A surface that mixes arginines with hydroxyl groups and small hydrophobic side chains asks a binder to accommodate charge, hydrogen bonding and nonpolar packing in close quarters. This one belongs to HspR, a MerR family transcriptional regulator from Actinomycetota, and the binder is a helical minibinder of 84 residues. All structures here are computed, and all binding effects are predicted from them rather than measured.

Target sequence: MTEHQRPLPDQAVYTISVAARLAGVRPATLRLYEEKGLLAPSRTEGRTRMYSDEDIRRLRRITELSEQGVNLAGIARILDLQDENHRLREDRPR

Starting binder: QGYGYMLNRFLSQLRSPEHRRIFKRKYEAYFATNQRYDAVSDRFVESGYKDKALQRELDRLEAEMYRLGDDAMRSFRRFMRAQQ

Here is the predicted structure of the unmutated complex.
Amino acid sequence: MTEHQRPLPDQAVYTISVAARLAGVRPATLRLYEEKGLLAPSRTEGRTRMYSDEDIRRLRRITELSEQGVNLAGIARILDLQDENHRLREDRPR
Amino acid sequence: QGYGYMLNRFLSQLRSPEHRRIFKRKYEAYFATNQRYDAVSDRFVESGYKDKALQRELDRLEAEMYRLGDDAMRSFRRFMRAQQ
């Protein structure tokens, strides 16, 4: 445990209720996002969903798109394209 | 681990052993509801999203998670004010 440091961006530290509050949605909405493949939280011993700062950032992006009127299918496509675009930029030769 | 990390961050701010014991007990009760919620959620998925009793249980546990979380945080804030 790192007493002097913020958790790493991918370190799962938040429960479903905290993640829901931070993203401004209900826990049921987080379950829907997971079902639709928009989010994949970690599971700890005992099968508890735990979310990282990276997951929270993704949740906020999903929520922003939803508030702009994009349906979940469209959000999934946008996120897939963003993920693919990010991978292509990281893999590009210098 | 996420559970121990967050609990320890709260506890490290409380100077009274009695306040630490009270908060820890409340936090543990809160975390247990999140564990229960996820277990019931898995059973609901296994039912093909059709078991209305499991859906009602999820709704009940959602409310309980928030109530217990708010109760723990109310105590935390009260204890922090008491040590000013």
């Amino acid at each position: 445990m790192t007493e002097h440091q913020r958790p790493l961006p991918d370190q799962a530290v938040y429960t479903i209720s905290v993640a829901a509050r931070l993203a401004g949605v209900r826990p049921a909405t987080l379950r829907l996002y997971e079902e639709k493949g928009l989010l994949a939280p970690s599971r700890t011993e005992g099968r508890t969903r735990m979310y990282s700062d990276e997951d929270i950032r993704r949740l906020r992006r999903i929520t922003e798109l939803s508030e702009q009127g994009v349906n979940l299918a469209g959000i999934a496509r946008i996120l897939d394209l963003q993920d693919e675009n990010h991978r292509l930029r990281e893999d590009r030769p210098r | 681990q996420g559970y121990g990390y967050m609990l320890n961050r709260f506890l490290s701010q409380l100077r009274s052993p009695e306040h630490r014991r009270i908060f820890k007990r409340k936090y543990e009760a809160y975390f247990a509801t999140n564990q229960r919620y996820d277990a019931v959620s898995d059973r609901f998925v296994e039912s093909g999203y059709k078991d209305k009793a499991l859906q009602r249980e999820l709704d009940r546990l959602e409310a309980e998670m928030y109530r217990l979380g708010d109760d723990a945080m109310r105590s935390f804030r009260r204890f922090m004010r008491a040590q000013q």

Binder helix 1 lies against the target's N-terminal loop, while helices 2 and 3 face its arginines. Each round mutates the current lead, initially the starting binder.

In round 1, Asn8→Asp + Asp38→Gly makes the predicted interaction far weaker than the current lead's. Binder Asn8 has no steady partner, but Asp38, on helix 2, rests against target Thr48 and holds Arg49 through a salt bridge and a backbone hydrogen bond. The variant cannot be placed reliably, plausibly because glycine removes that carboxylate and destabilizes helices.

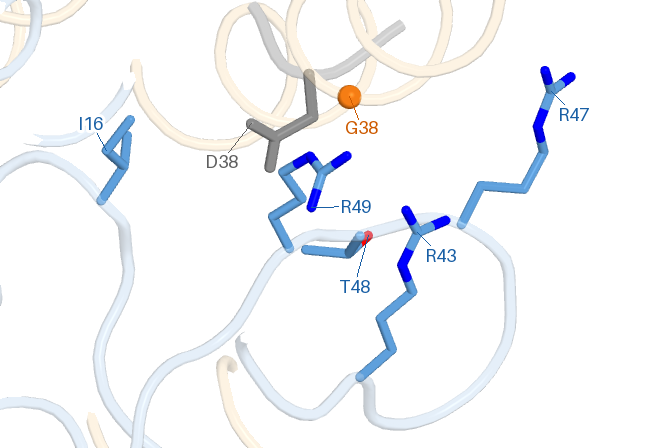
Asp38→Gly near target Thr48 and Arg49, with the old side chain gray, the new residue orange and target residues blue. Each close-up shows one of several predicted models, with close polar atoms joined by dashes; the description keeps to bonds found in a majority of the models.

Round 2 compares Tyr37→Phe + Leu58→Trp + Asp59→Asn + Tyr66→Glu with the current lead, and its predicted binding is judged far worse. No dependable complex emerges. Phenylalanine lacks the hydroxyl through which binder Tyr37 can bond to target Arg31. On helix 3, asparagine neutralizes a partner of target Arg26, and glutamate replaces a ring lying against target Arg21 and Pro27. Any of these could contribute, as could the bulky tryptophan.

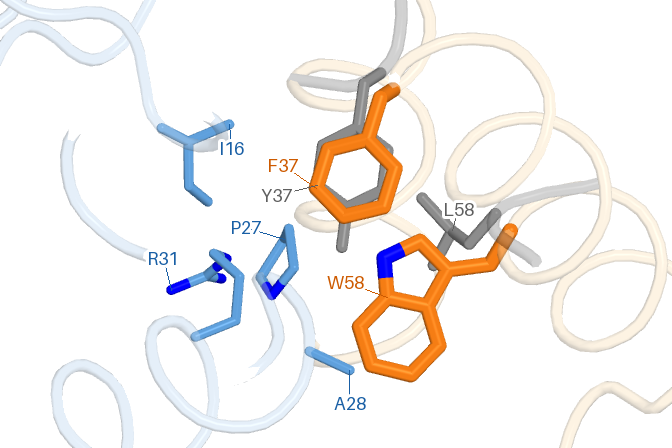
Tyr37→Phe and Leu58→Trp with target Ile16, Pro27 and Arg31.

In round 3, Gly4→Phe + Asp42→His + Phe44→Tyr + Glu62→Tyr is very harmful to modelled binding. In the lead, Asp42 and Glu62 pair with target Arg43 and Arg26 respectively, while Gly4 and Phe44 hardly participate. The missing acids are natural suspects, though the variant's position is too uncertain to tell.

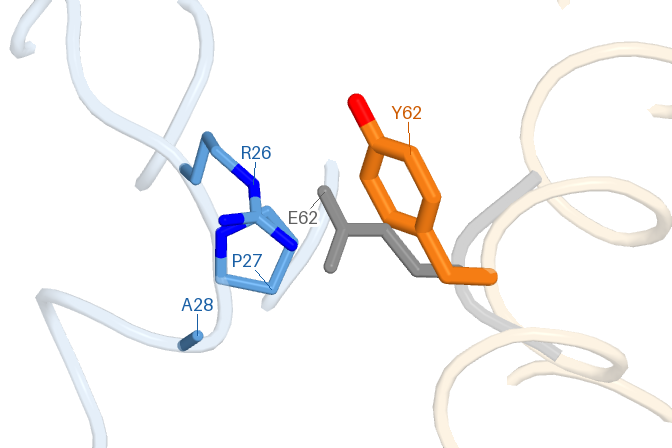
Glu62→Tyr, overlaid on the earlier pose, with target Arg26 and Pro27.

Round 4, Asp38→Glu + Glu62→Phe: a much worse predicted binder. Binder Glu38 keeps the aspartate's contacts. Phe62 lies against target Arg26 and Pro27 but cannot form a salt bridge, and binder Met65 and Tyr66 lose their packing against that proline. The lost charge pair may explain this, although the longer acid at 38 could also shift the fit.

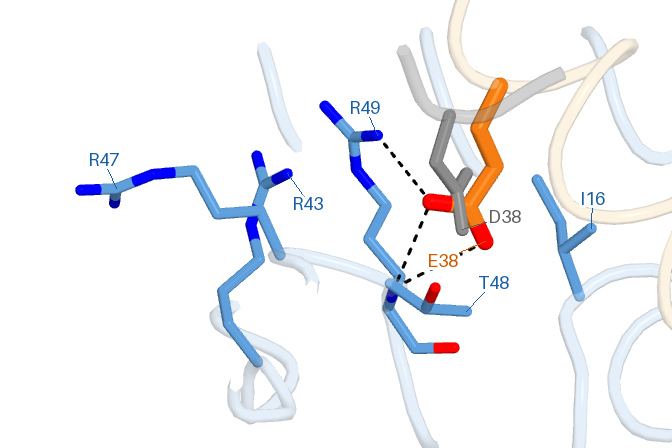
Asp38→Glu with target Arg43, Thr48 and Arg49.

Round 5's mutant, Tyr3→Glu + Tyr30→Phe + Asp38→Asn + Glu62→Phe, looks like a large step backward in the prediction. It has no trustworthy binding geometry. The mutations remove the charges facing target Arg49 and Arg26, along with the hydroxyl that bonds to target Thr15 and Ser17, and this round cannot separate their effects.

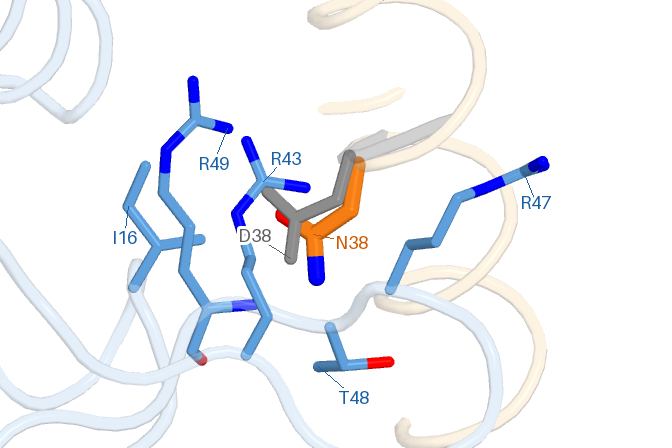
Asp38→Asn, overlaid on the earlier pose, with target Thr48 and Arg49.

Once Tyr5→Arg + Arg9→Ser + Tyr37→Asn + Ser41→Glu is introduced in round 6, the computed interaction weakens sharply. In the lead, Tyr5 covers target Pro7 and Val13, Tyr37 sits against target Ile16, Pro27 and Arg31, and Ser41 bonds to target Arg49. The new contacts are unresolved, but polar replacements probably cannot reproduce the rings' packing.

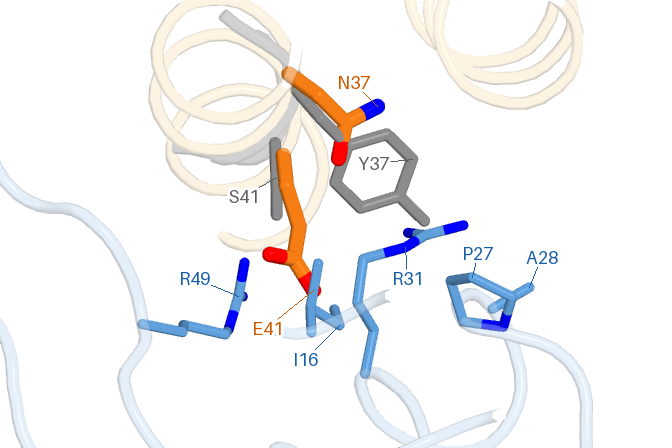
Tyr37→Asn and Ser41→Glu, overlaid on the earlier pose, with target Pro27, Arg31 and Arg49.

In round 7, Arg9→Tyr + Asp70→Gly makes the predicted interaction stronger, and the variant becomes the current lead. On binder helix 1, Arg9 only grazes target Gln5, whereas Tyr9 packs against target His4. The new ring contact, or the removal of a positive charge facing an arginine-rich protein, may offset the loss of the salt bridge from binder Asp70 to target Arg21.

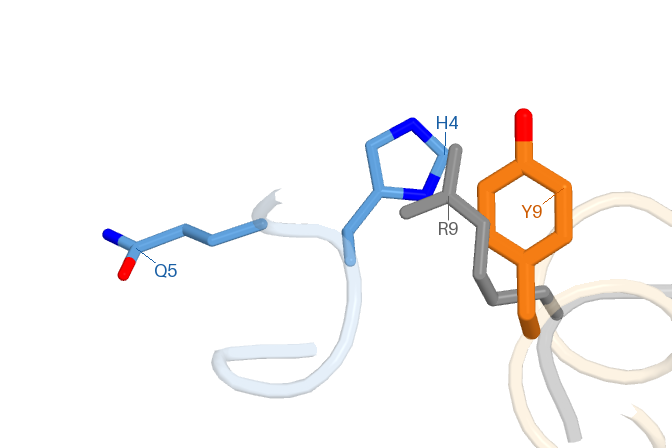
Arg9→Tyr with target His4 and Gln5.

Round 8 sets Tyr3→Phe + Phe31→Leu + Leu58→Gln + Glu62→Leu against this lead, and its modelled binding is judged far worse. No clear docking arrangement is found. Leucine may fill less of the space that binder Phe31 occupies among target Thr15, Glu45 and Met50, and at position 62 it offers target Arg26 no countercharge.

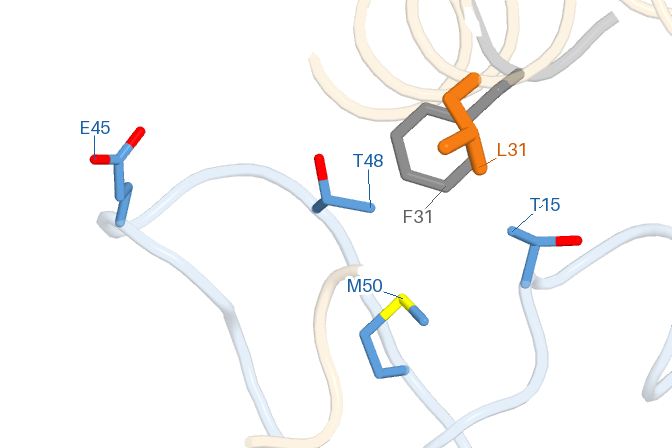
Phe31→Leu with target Thr15, Glu45 and Met50.

For predicted binding, round 9's Tyr3→Arg + Phe44→Ile + Leu58→Glu + Glu62→Leu is very harmful. Binder Arg3 and Glu58 gain salt bridges to target Glu45 and Arg31 respectively. However, Leu62 loses the bridge to target Arg26, and hydrogen bonds disappear between binder Asn34 and target Ser17, and between binder Tyr37 and target Arg31. New charge pairs apparently cannot replace the established network.

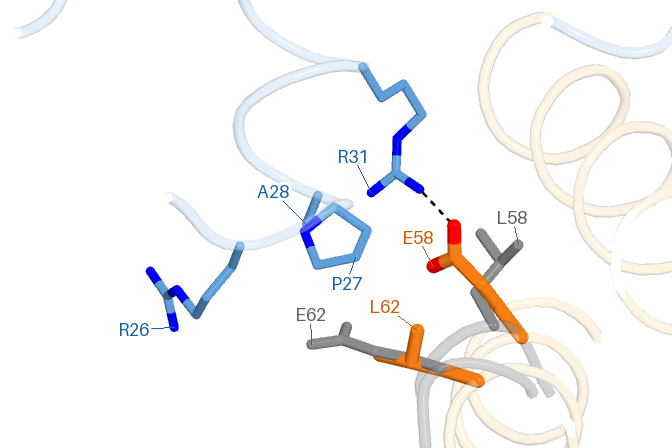
Glu62→Leu and Leu58→Glu with target Arg26, Pro27 and Arg31.

Round 10, Tyr5→Phe + Asn34→Lys + Asp38→Ser + Glu62→Ala: an expected binder far worse than the lead. Binder Asn34 normally fits against target Thr15 and bonds to the backbone and side chain of target Ser17. A long, charged lysine seems a poor substitute, and the acids at 38 and 62 are gone too. The complex is too uncertain to apportion blame.

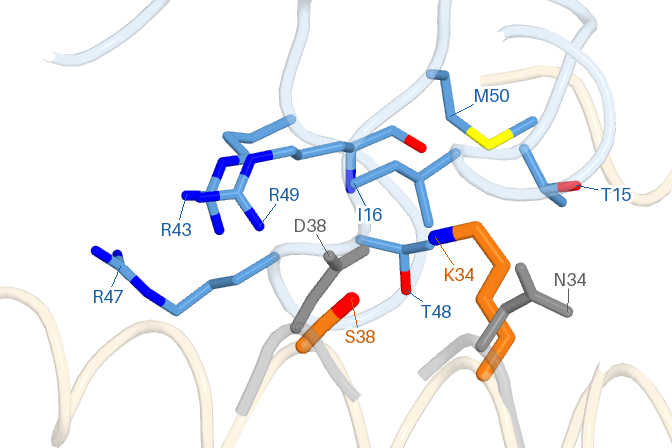
Asn34→Lys and Asp38→Ser, overlaid on the earlier pose, with target Thr15, Thr48 and Arg49.

Round 11's mutant, Tyr3→Pro + Gly4→Asn + Tyr30→Phe + Gly70→Asp, looks like an improvement in the prediction and becomes the current lead. Binder Phe30 trades hydrogen bonds to target Thr15 and Ser17 for packing against target Val18, a suitably nonpolar partner that binder Met6 now also touches. Binder Asn34 picks up a bond to Thr15, perhaps compensating for the missing hydroxyl. Pro3 meets target Thr44 where the tyrosine met Glu45, Asn4 has no steady partner, and Asp70 restores the bridge to target Arg21. No mutation can take sole credit, and Phe30 also appears in the poorly rated round 5 variant.

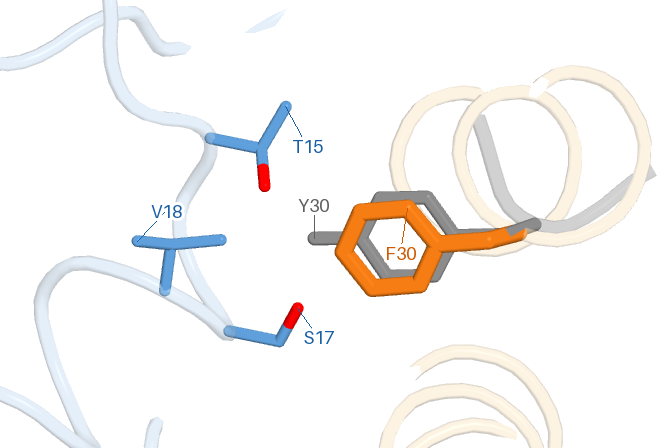
Tyr30→Phe with target Thr15, Ser17 and Val18.

Once Asn34→Asp + Tyr49→His + Glu62→Asp + Tyr66→Lys is introduced in round 12, the modelled interaction weakens greatly. Binder Asp34 loses the bond to target Ser17's backbone, and the shorter Asp62 no longer pairs with target Arg26. Lys66 replaces aromatic packing with a positive charge beside target Arg21, which is probably repulsive. New hydrogen bonds, including one from binder loop residue His49 to target Glu35, do not appear to compensate.

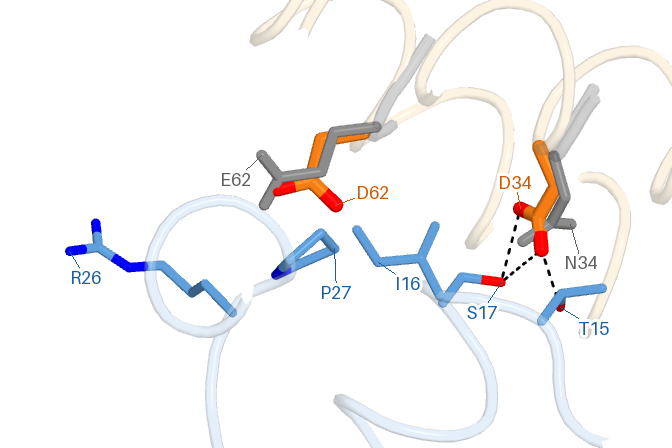
Asn34→Asp and Glu62→Asp with target Thr15, Ser17, Arg26 and Pro27.

In round 13, Gly2→Phe + Tyr5→Gln + Phe31→Met + Tyr66→Asn makes the computed interaction far weaker. Binder Phe2 gains broad packing around target Ala12, Thr44 and Met50. Yet Gln5 and Asn66 only brush the surfaces their tyrosines covered, and Met31 loses contact with target Met50. A new ring near the terminus seems unable to make up for those removed.

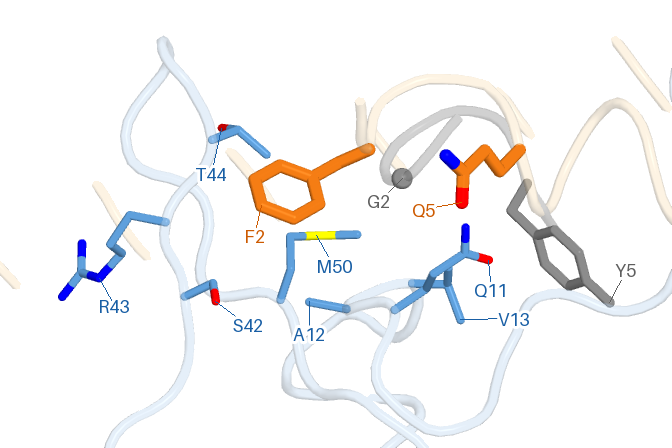
Tyr5→Gln and Gly2→Phe with target Ala12, Val13, Thr44 and Met50.

Round 14 compares Asn34→Tyr + Asp38→Tyr with the current lead, and its predicted binding is judged far worse. These compact binder residues sit a helical turn apart and bond to the target backbone at Ser17 and Arg49. Large rings probably cannot fit so close, although there is no credible modelled arrangement to confirm it.

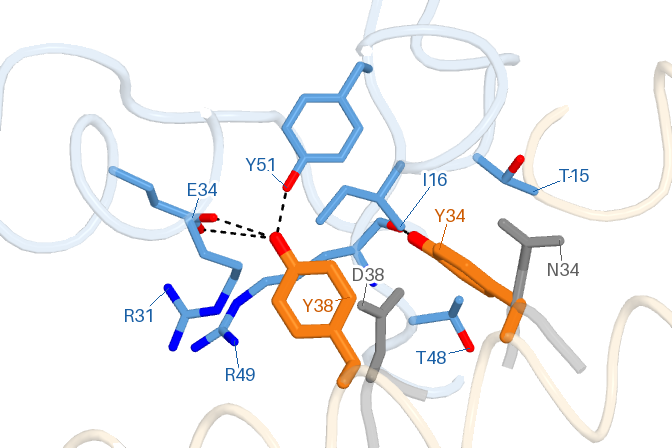
Asp38→Tyr and Asn34→Tyr with target Thr15, Ile16, Thr48 and Arg49.

In round 15, Ser41→Asn + Leu58→Val is very harmful to expected binding. In the lead, Ser41 bonds to target Arg49 and Leu58 only skims target Arg31. The variant's placement is unreliable, and these modest contacts do not explain so large a drop. Crowding at 41 or valine's low helix propensity might contribute.

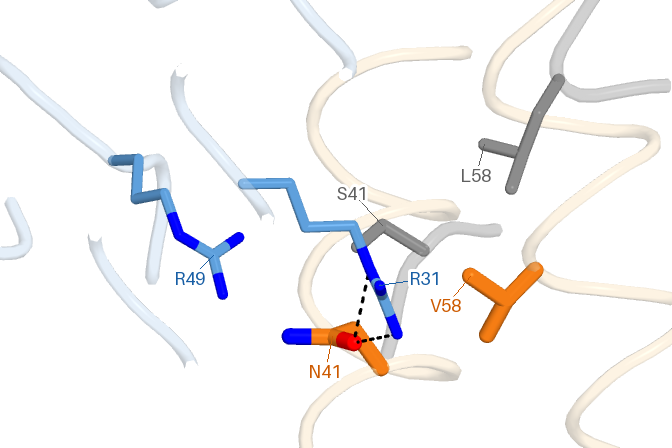
Ser41→Asn and Leu58→Val with target Arg31 and Arg49.

Round 16, Ser12→Asp + Gln35→Met: essentially no change in predicted binding, so the lead stays. Binder position 12 is peripheral before and after, and Met35 rests on target Thr48 as the glutamine does. Binder Tyr5 and Tyr66 lose contact with target His4 and Ser17 respectively, at no evident net cost.

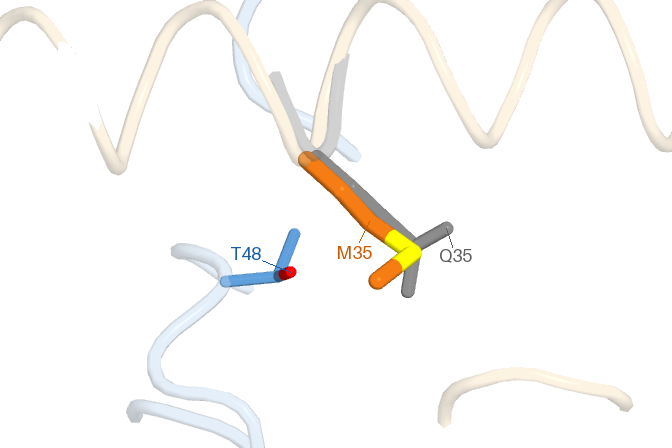
Gln35→Met with target Thr48.

The best design is the round 11 lead, with a confidently modelled interface and far better predicted binding than the start. It carries Tyr3→Pro + Gly4→Asn + Arg9→Tyr + Tyr30→Phe, with Asp70 back as it began.

Final binder: QGPNYMLNYFLSQLRSPEHRRIFKRKYEAFFATNQRYDAVSDRFVESGYKDKALQRELDRLEAEMYRLGDDAMRSFRRFMRAQQ

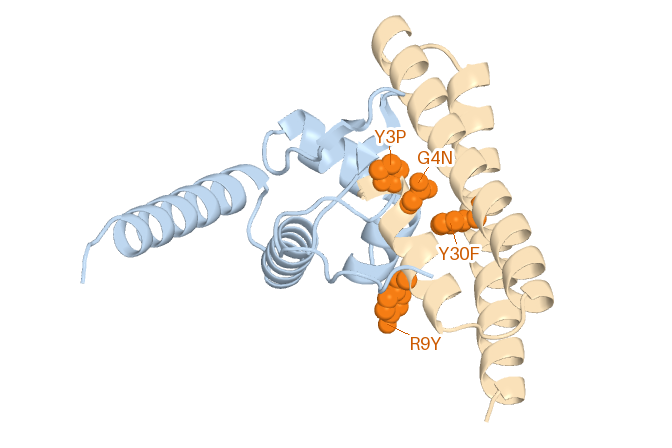
The final complex, with the target pale blue, the binder pale orange and side chains that differ from the start as orange spheres.

The predictions favor a binder whose acids reach the target's arginines, especially Asp38 for target Arg49 and Glu62 for target Arg26. Every variant replacing either fares much worse, even with another acid, though neither is ever changed alone. Binder Asp42, Asp59 and Asp70 add further salt bridges, of which the last appears dispensable. Compact polar residues suit binder positions 34 and 41, with asparagine bonding to target Thr15 and Ser17, and serine to target Arg49.

Around these, the predictions favor aromatic packing: binder Tyr5 and Tyr9 on the target's N-terminal loop, Phe30 on target Val18, Phe31 on target Thr15 and Met50, and Tyr37 and Tyr66 around target Pro27. They disfavor combinations that strip away these rings, put bulky residues at 34 and 38, place a positive charge beside target Arg21, or give up the central polar contacts for new ones elsewhere.